The target is the N-terminal MTTase domain of tRNA-2-methylthio-N(6)-dimethylallyladenosine synthase, a tRNA-modifying enzyme from Syntrophus aciditrophicus.

Target sequence: KHIYIQTLGCQMNVHDSEQIAALMEEKGYICTEDANEADLIILNTCSIREKAAQKAKSQLGRYRNLKRKKRNLLIGVGGCLAQQLGDELLTKVPDIDFIFGTHNIHQLPDFISRIEK

Its site consists of a strand with neighbouring helices and loops, and the binder is a 124-residue nanobody.

Starting sequence: QVQLVESGGGLVQAGGSLRLSCAASGFSSNDNAMGWYRQAPGKQRELVAAINSDGIKRYGDSVKGRFTISRGNAKNTVYLQMNSLSVEDTAVYYCARDTLDIIARFDADLFDYWGQGTQVTVSS

Predicted starting complex, target first:
Amino acid sequence: KHIYIQTLGCQMNVHDSEQIAALMEEKGYICTEDANEADLIILNTCSIREKAAQKAKSQLGRYRNLKRKKRNLLIGVGGCLAQQLGDELLTKVPDIDFIFGTHNIHQLPDFISRIEK
Amino acid sequence: QVQLVESGGGLVQAGGSLRLSCAASGFSSNDNAMGWYRQAPGKQRELVAAINSDGIKRYGDSVKGRFTISRGNAKNTVYLQMNSLSVEDTAVYYCARDTLDIIARFDADLFDYWGQGTQVTVSS
């Protein structure tokens, strides 16, 4: 299975994205730079800047189109934006499957395994 | 060891309010996703509200705007404030815990411990 991780925002998001990649690779995922290949897409965003929020919305629209072509594609959103918007983000973007905060990145492998069952 | 005990249910008039409490023991509720589910007669169990350790909240469509999930500060307790109640809110309300603290669109199957439930009955 392939994971595509897109990181938007500050240096702290880059560290989080590297941790996500390492954790999912231990579970047998292969990182890809091509979202078309992904079975799991993670958008890790920072809410510090309005431009990052606009970029995140644009990317989610792109991922929506990919999800139409791949019925099993999972889309998760993390970082400060997910923490600030919470349920509002899930309501506004129905194609998002889950959201996570910075404190629960380590739970992603077990969470994904639970969903794939 | 893990226990979830719901309280605060009862009979209430339509338009009224109730506050449900879920007392947790055997773990810290602040470190876990916590939620409320309900099951009305003849219906499937449905999500009412959930909150994770980062404070991210989620509500079922039928209760959004009327119900609020929150945590007790020092009490290891999760609350559900229910306002503007109608007959359609009559159900058994269950408190639930998930050891995975991620909020997903998928319901119920992510929560691993459930309380025994508290009855809420709304009369017209």

The target's strand carries hydrophobic F98, I99 and F100. Its helices supply Q83, D87 and L90 on one hand and Q107, D110, F111 and R114 on the other, while H103 and N104 lie in a loop. Numbering runs sequentially along each chain, not by an antibody scheme.

Every structure and outcome here is a computed prediction, untested at the bench. Each mutant is made from, and compared with, the best binder so far, called the parent.

F111→L trims an aromatic residue in the binder's CDR3, whose contacts are unknown because the starting design cannot be placed reliably on the target. The mutant scores level with the parent and is not kept. Its placement is also uncertain, leaving nothing to interpret.

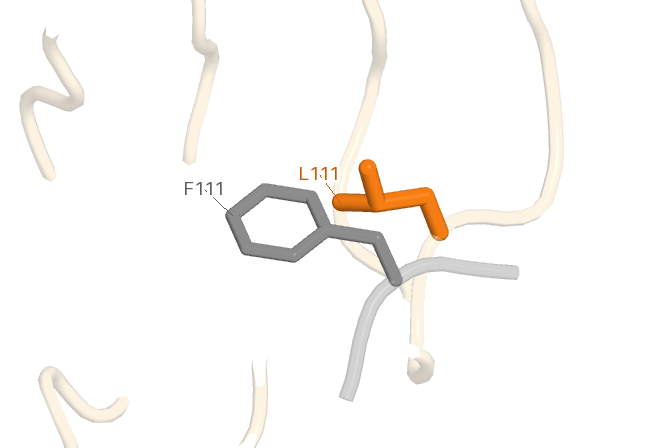
F111→L is shown with the old side chain in gray and the new in orange; target residues, blue in close-ups, are too distant to appear here. Throughout, dashed lines are the polar contacts of just the one model drawn; a bond that most other predictions lack is treated as absent in the text.

D101→Q replaces a CDR3 acid, also without known partners, with a longer, neutral amide. It scores slightly above the parent and takes its place. Q101 lies against target N104 and Q107, with a backbone hydrogen bond to the latter, which may help settle the loop.

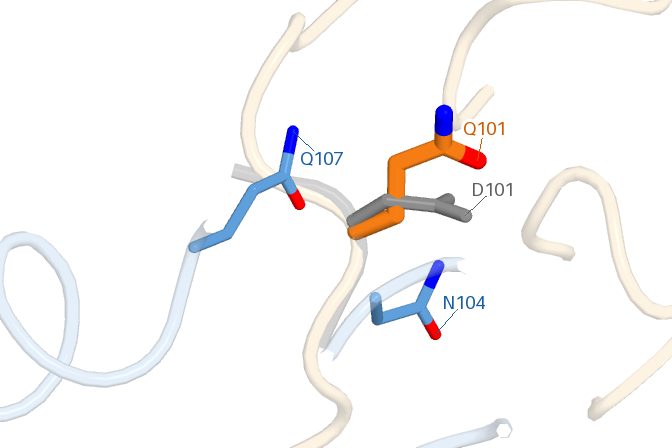
D101→Q is shown with target N104 and Q107.

K57→Y alters a CDR2 residue whose backbone hydrogen-bonds to that of target D87. Scoring above the parent, this mutant is carried forward. Y57 keeps the bond and rests against D87, as does binder R58, while binder L100 reaches target F111. The gain may reflect how the loops sit rather than a need for the ring.

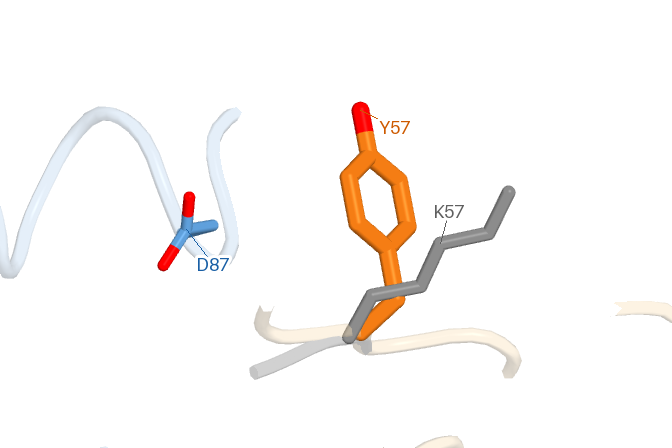
K57→Y is shown beside target D87.

L100→Y puts an aromatic ring where a CDR3 leucine touches target Q107, D110, F111 and R114. The result falls below the parent, so leucine stays. The mutant has no reliable placement, and thus no contacts to explain the drop.

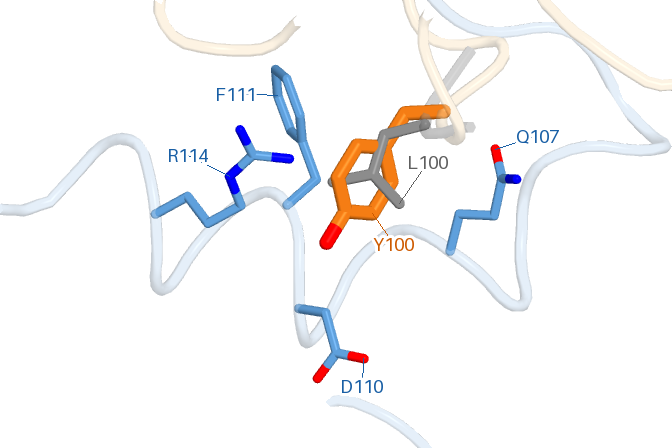
L100→Y appears with target Q107, D110, F111 and R114.

F106→N/L110→E makes two CDR3 side chains polar. F106 touches target L74, D97 and I115, while L110 lies against target R114 and shares a backbone hydrogen bond with it. The pair scores below the parent and is dropped. N106 finds no lasting partner, and E110 only grazes R114 despite their opposite charges. Lost hydrophobic contact is plausible, but neither edit can be blamed alone.

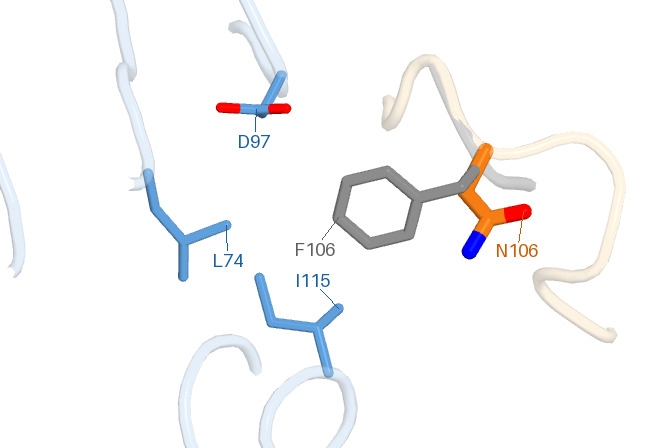
F106→N is shown with target L74, D97 and I115.

Q101→D restores aspartate where glutamine makes a backbone hydrogen bond to target Q107. This mutant scores below the parent, which stands. D101 has backbone bonds to both target N104 and Q107, but binder I102, I103 and F106 lose contact with target F100, I99 and L74, respectively. In this background, looser hydrophobic packing may outweigh the added bond.

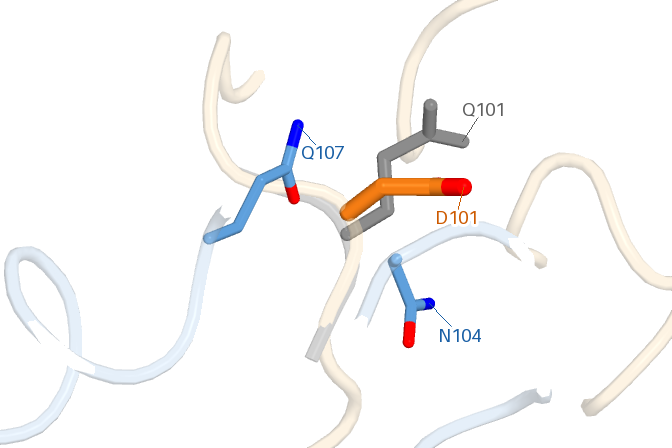
Q101→D appears beside target N104 and Q107.

L100→Y/Q101→D changes both the leucine touching target Q107, D110, F111 and R114 and the glutamine bonded to target Q107. Together the edits score above the parent, and both are kept. Y100 retains the leucine's partners and hydrogen-bonds to the backbone of target D110, while D101 makes backbone bonds to target N104 and Q107. Binder Y59 and D109 gain backbone bonds to target D87 and R114, respectively, though some other contacts lapse. Each edit alone scores below this same parent, so the neighbours appear coupled, perhaps through the shape of the loop.

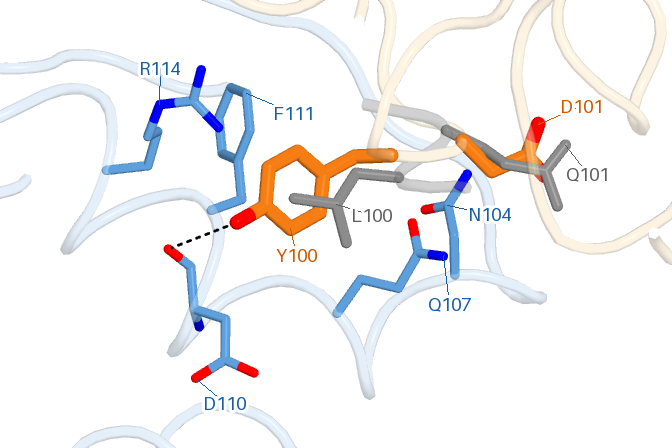
L100→Y/Q101→D is shown with target N104, Q107, D110, F111 and R114.

I56→Q places an amide where a CDR2 isoleucine touches target Q83 and I99. It scores far below the parent and is discarded. The binder can no longer be placed with confidence, suggesting that this nonpolar contact anchors CDR2.

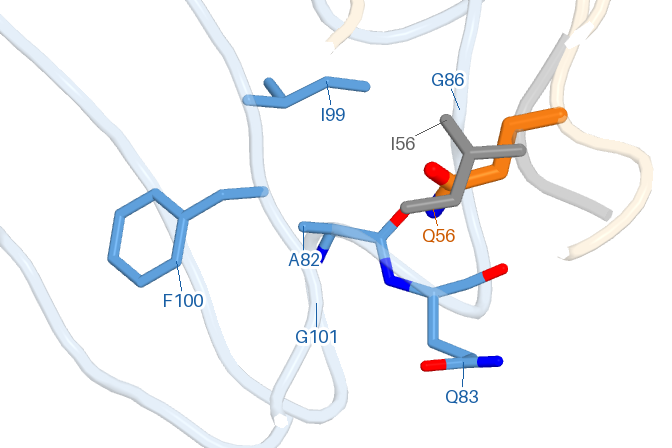
I56→Q appears among target A82, Q83, G86, I99, F100 and G101.

A104→V enlarges a CDR3 alanine that touches target F111. The mutant scores on a par with the parent, and alanine stays. Valine meets the same ring, and contacts gained and lost elsewhere may cancel.

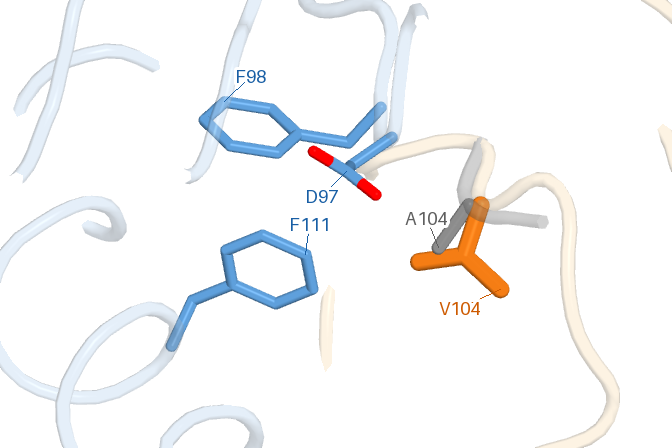
A104→V is shown with target D97, F98 and F111.

D54→M exchanges a short CDR2 acid, lying against target H103, for a long nonpolar chain. This lands far below the parent and is not kept. M54 reaches target Q83, G101 and H103, but binder I56 leaves target Q83 and I99, and binder Y57 loses its backbone bond to target D87. Methionine seems to gain its contacts by displacing its neighbours.

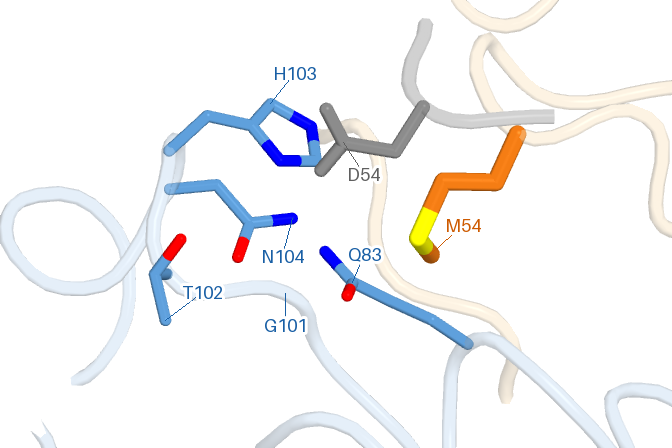
D54→M appears with target Q83, G101, T102, H103 and N104.

R105→V shortens a CDR3 arginine that hydrogen-bonds to the target backbone at L90, V93, P94 and I96, touches L90 and P94, and pairs backbone to backbone with target D97. The mutant scores far below the parent and is rejected. Valine keeps the D97 bond and touches target L90, I96 and D97, but the other hydrogen bonds vanish. Arginine can donate to several backbone carbonyls at once, a role that nonpolar contact probably cannot replace.

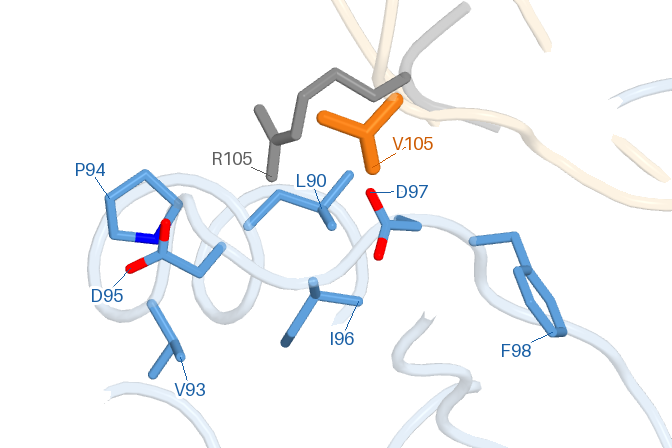
R105→V is shown with target L90 and V93 through F98.

A104→S adds a hydroxyl to the alanine beside target F111. It scores about even with the parent, which is retained. Serine touches target F98 as well as F111, and the position seems tolerant of small side chains, polar or not.

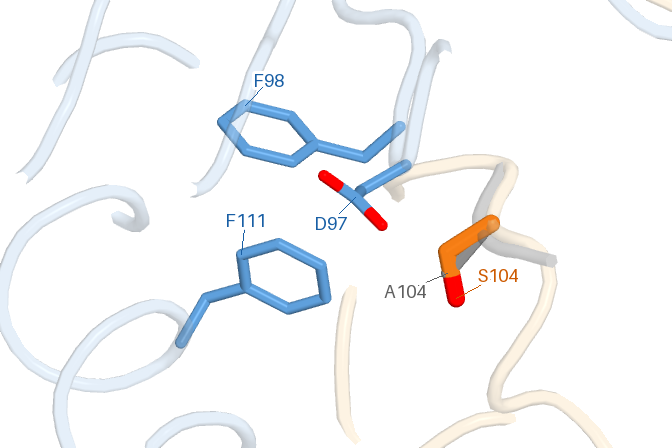
A104→S appears beside target D97, F98 and F111.

Y57→N replaces the CDR2 tyrosine that rests on target D87 and bonds to its backbone. The mutant scores above the parent and succeeds it. N57 keeps the backbone bond without the packing. The ring is evidently dispensable, but the contacts do not explain the gain.

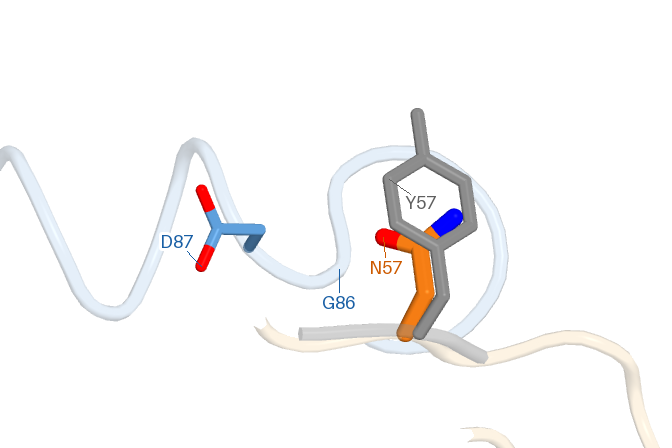
Y57→N is shown with target G86 and D87.

Y100→D puts an acid in place of the ring that, in this parent, touches target Q107, D110 and F111. It comes in far below the parent, so tyrosine stays. D100 still touches target F111 and forms a salt bridge with target R114, but binder D109 and L110 lose their contacts with that arginine. The charge pair apparently cannot replace a large side chain covering the helix.

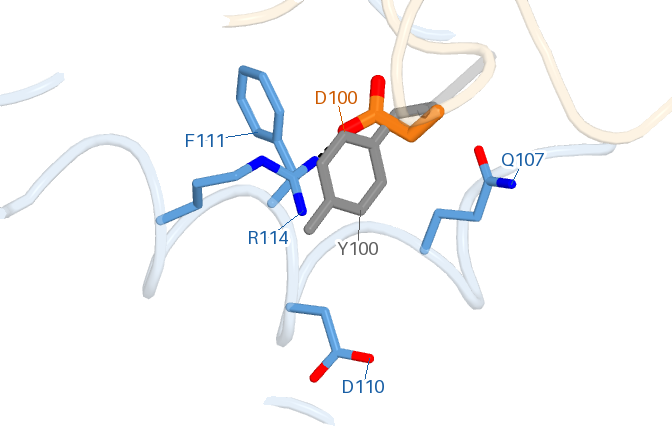
Y100→D appears with target Q107, D110, F111 and R114.

D101→N neutralizes the aspartate that hydrogen-bonds to target H103 and makes backbone bonds to target N104 and Q107. Despite the similar shape, it scores far below the parent and is dropped. N101 touches N104 and Q107 but keeps only the bond to N104, while binder R58, Y59 and K64 lose contacts along the target's D87 helix. With Y100 present, the carboxylate may help orient the whole binder.

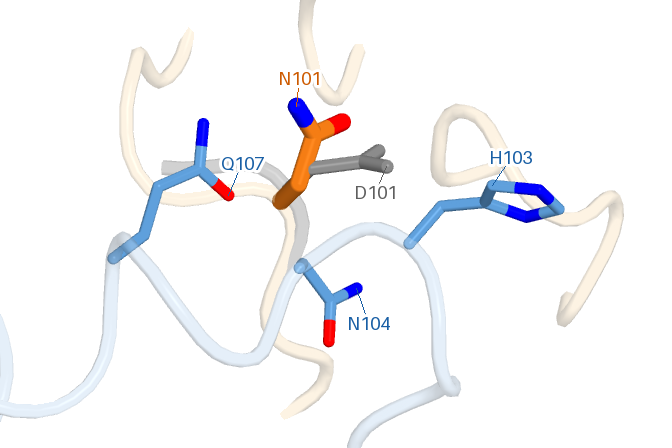
D101→N is shown with target H103, N104 and Q107.

D101→S/L110→Y changes that same aspartate along with the CDR3 leucine lying against target R114. The pair scores below the parent, and neither edit is kept. Of the aspartate's bonds, S101 retains only the one to target Q107. Y110 touches target R114 and I115. Lost bonding at position 101 is a possible cause, though the two effects are not separated.

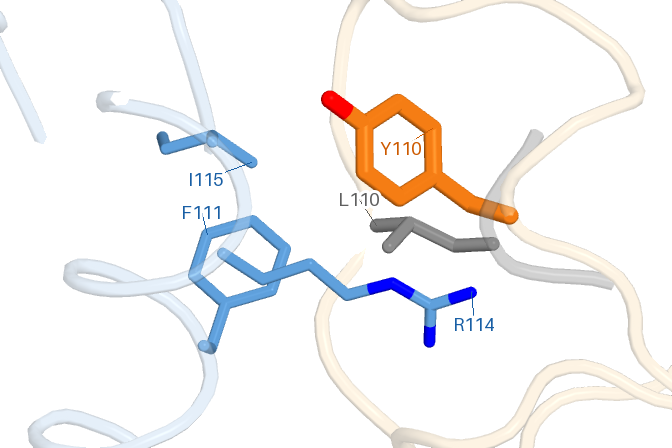
L110→Y appears with target F111, R114 and I115.

L110→M gives the leucine beside target R114 a more flexible replacement. Mutant and parent score alike, so leucine remains. Methionine also reaches target I115, but binder I102 and R105 lose packing against target L108 and L90, respectively, perhaps offsetting any benefit.

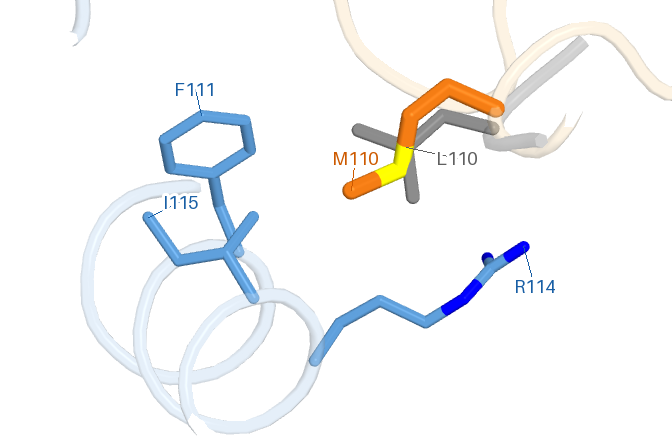
L110→M is shown with target F111, R114 and I115.

N57→T introduces a branched side chain where asparagine bonds backbone to backbone with target D87. It scores level with the parent and is not adopted. The bond persists, as it does with every residue tried here, and either small polar side chain seems to serve.

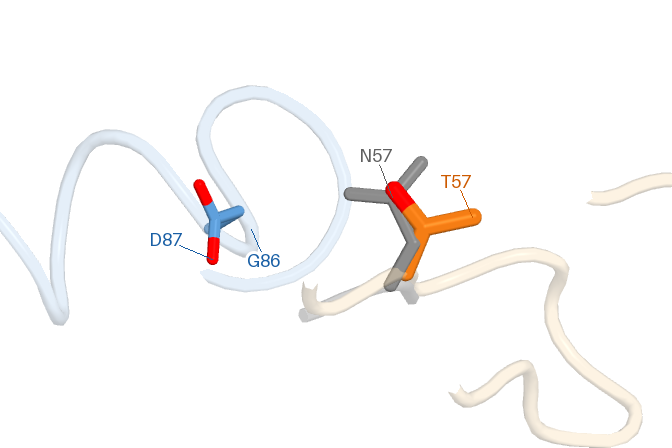
N57→T appears beside target G86 and D87.

T99→N alters a CDR3 threonine that only brushes target R114. This mutant scores below the parent and is set aside. N99 makes only glancing contact with target Q107 and R114, but the binder's framework K64 loses its links to target D87 and T91, and binder I103 stops packing against target I99. The effect is probably indirect, through a shift in how the binder sits.

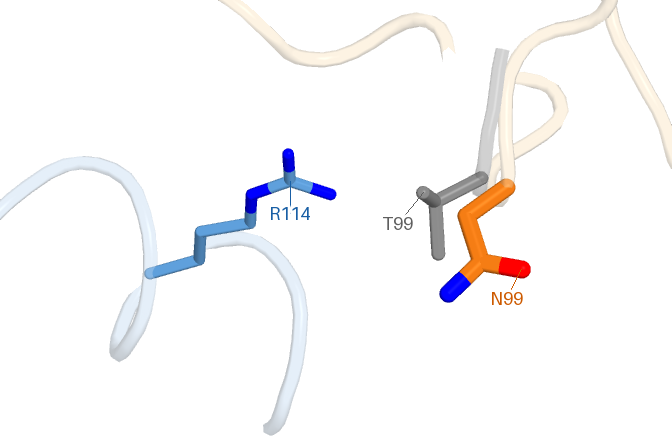
T99→N is shown with target R114.

The best design is the parent established by Y57→N. It differs from the start by K57→N/L100→Y, with position 101 back at aspartate. It scores far above the starting design, and its interface is predicted with moderate confidence.

Final sequence: QVQLVESGGGLVQAGGSLRLSCAASGFSSNDNAMGWYRQAPGKQRELVAAINSDGINRYGDSVKGRFTISRGNAKNTVYLQMNSLSVEDTAVYYCARDTYDIIARFDADLFDYWGQGTQVTVSS

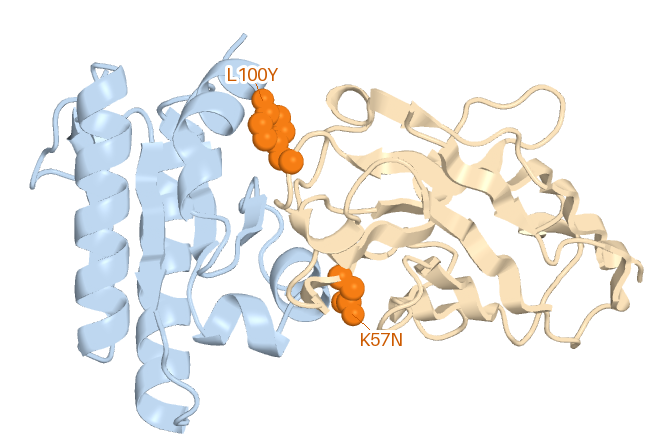
The final complex shows the target in pale blue and the binder in pale orange, with the changed side chains, N57 and Y100, as orange spheres.

Against this target, the predictions favor a CDR3 with a large side chain at 100 and an acid at 101, specifically tyrosine and aspartate as a pair. They also favor arginine at 105, bonding to the target backbone between L90 and I96. Binder I102 and I103 lay hydrophobic side chains against the target's strand, although no edit tests them. In CDR2, the preference is for short, acidic D54, nonpolar I56, and asparagine or threonine at 57, whose backbone meets target D87. Binder position 104 tolerates alanine, serine or valine, and 110 accepts leucine or methionine.

The predictions argue against an amide at 56 or 99, methionine at 54, aspartate at 100, valine at 105, neutralizing D101 beside Y100, and making 106 and 110 polar together. A new contact tends to be a poor trade when it unseats those that already carry the interface.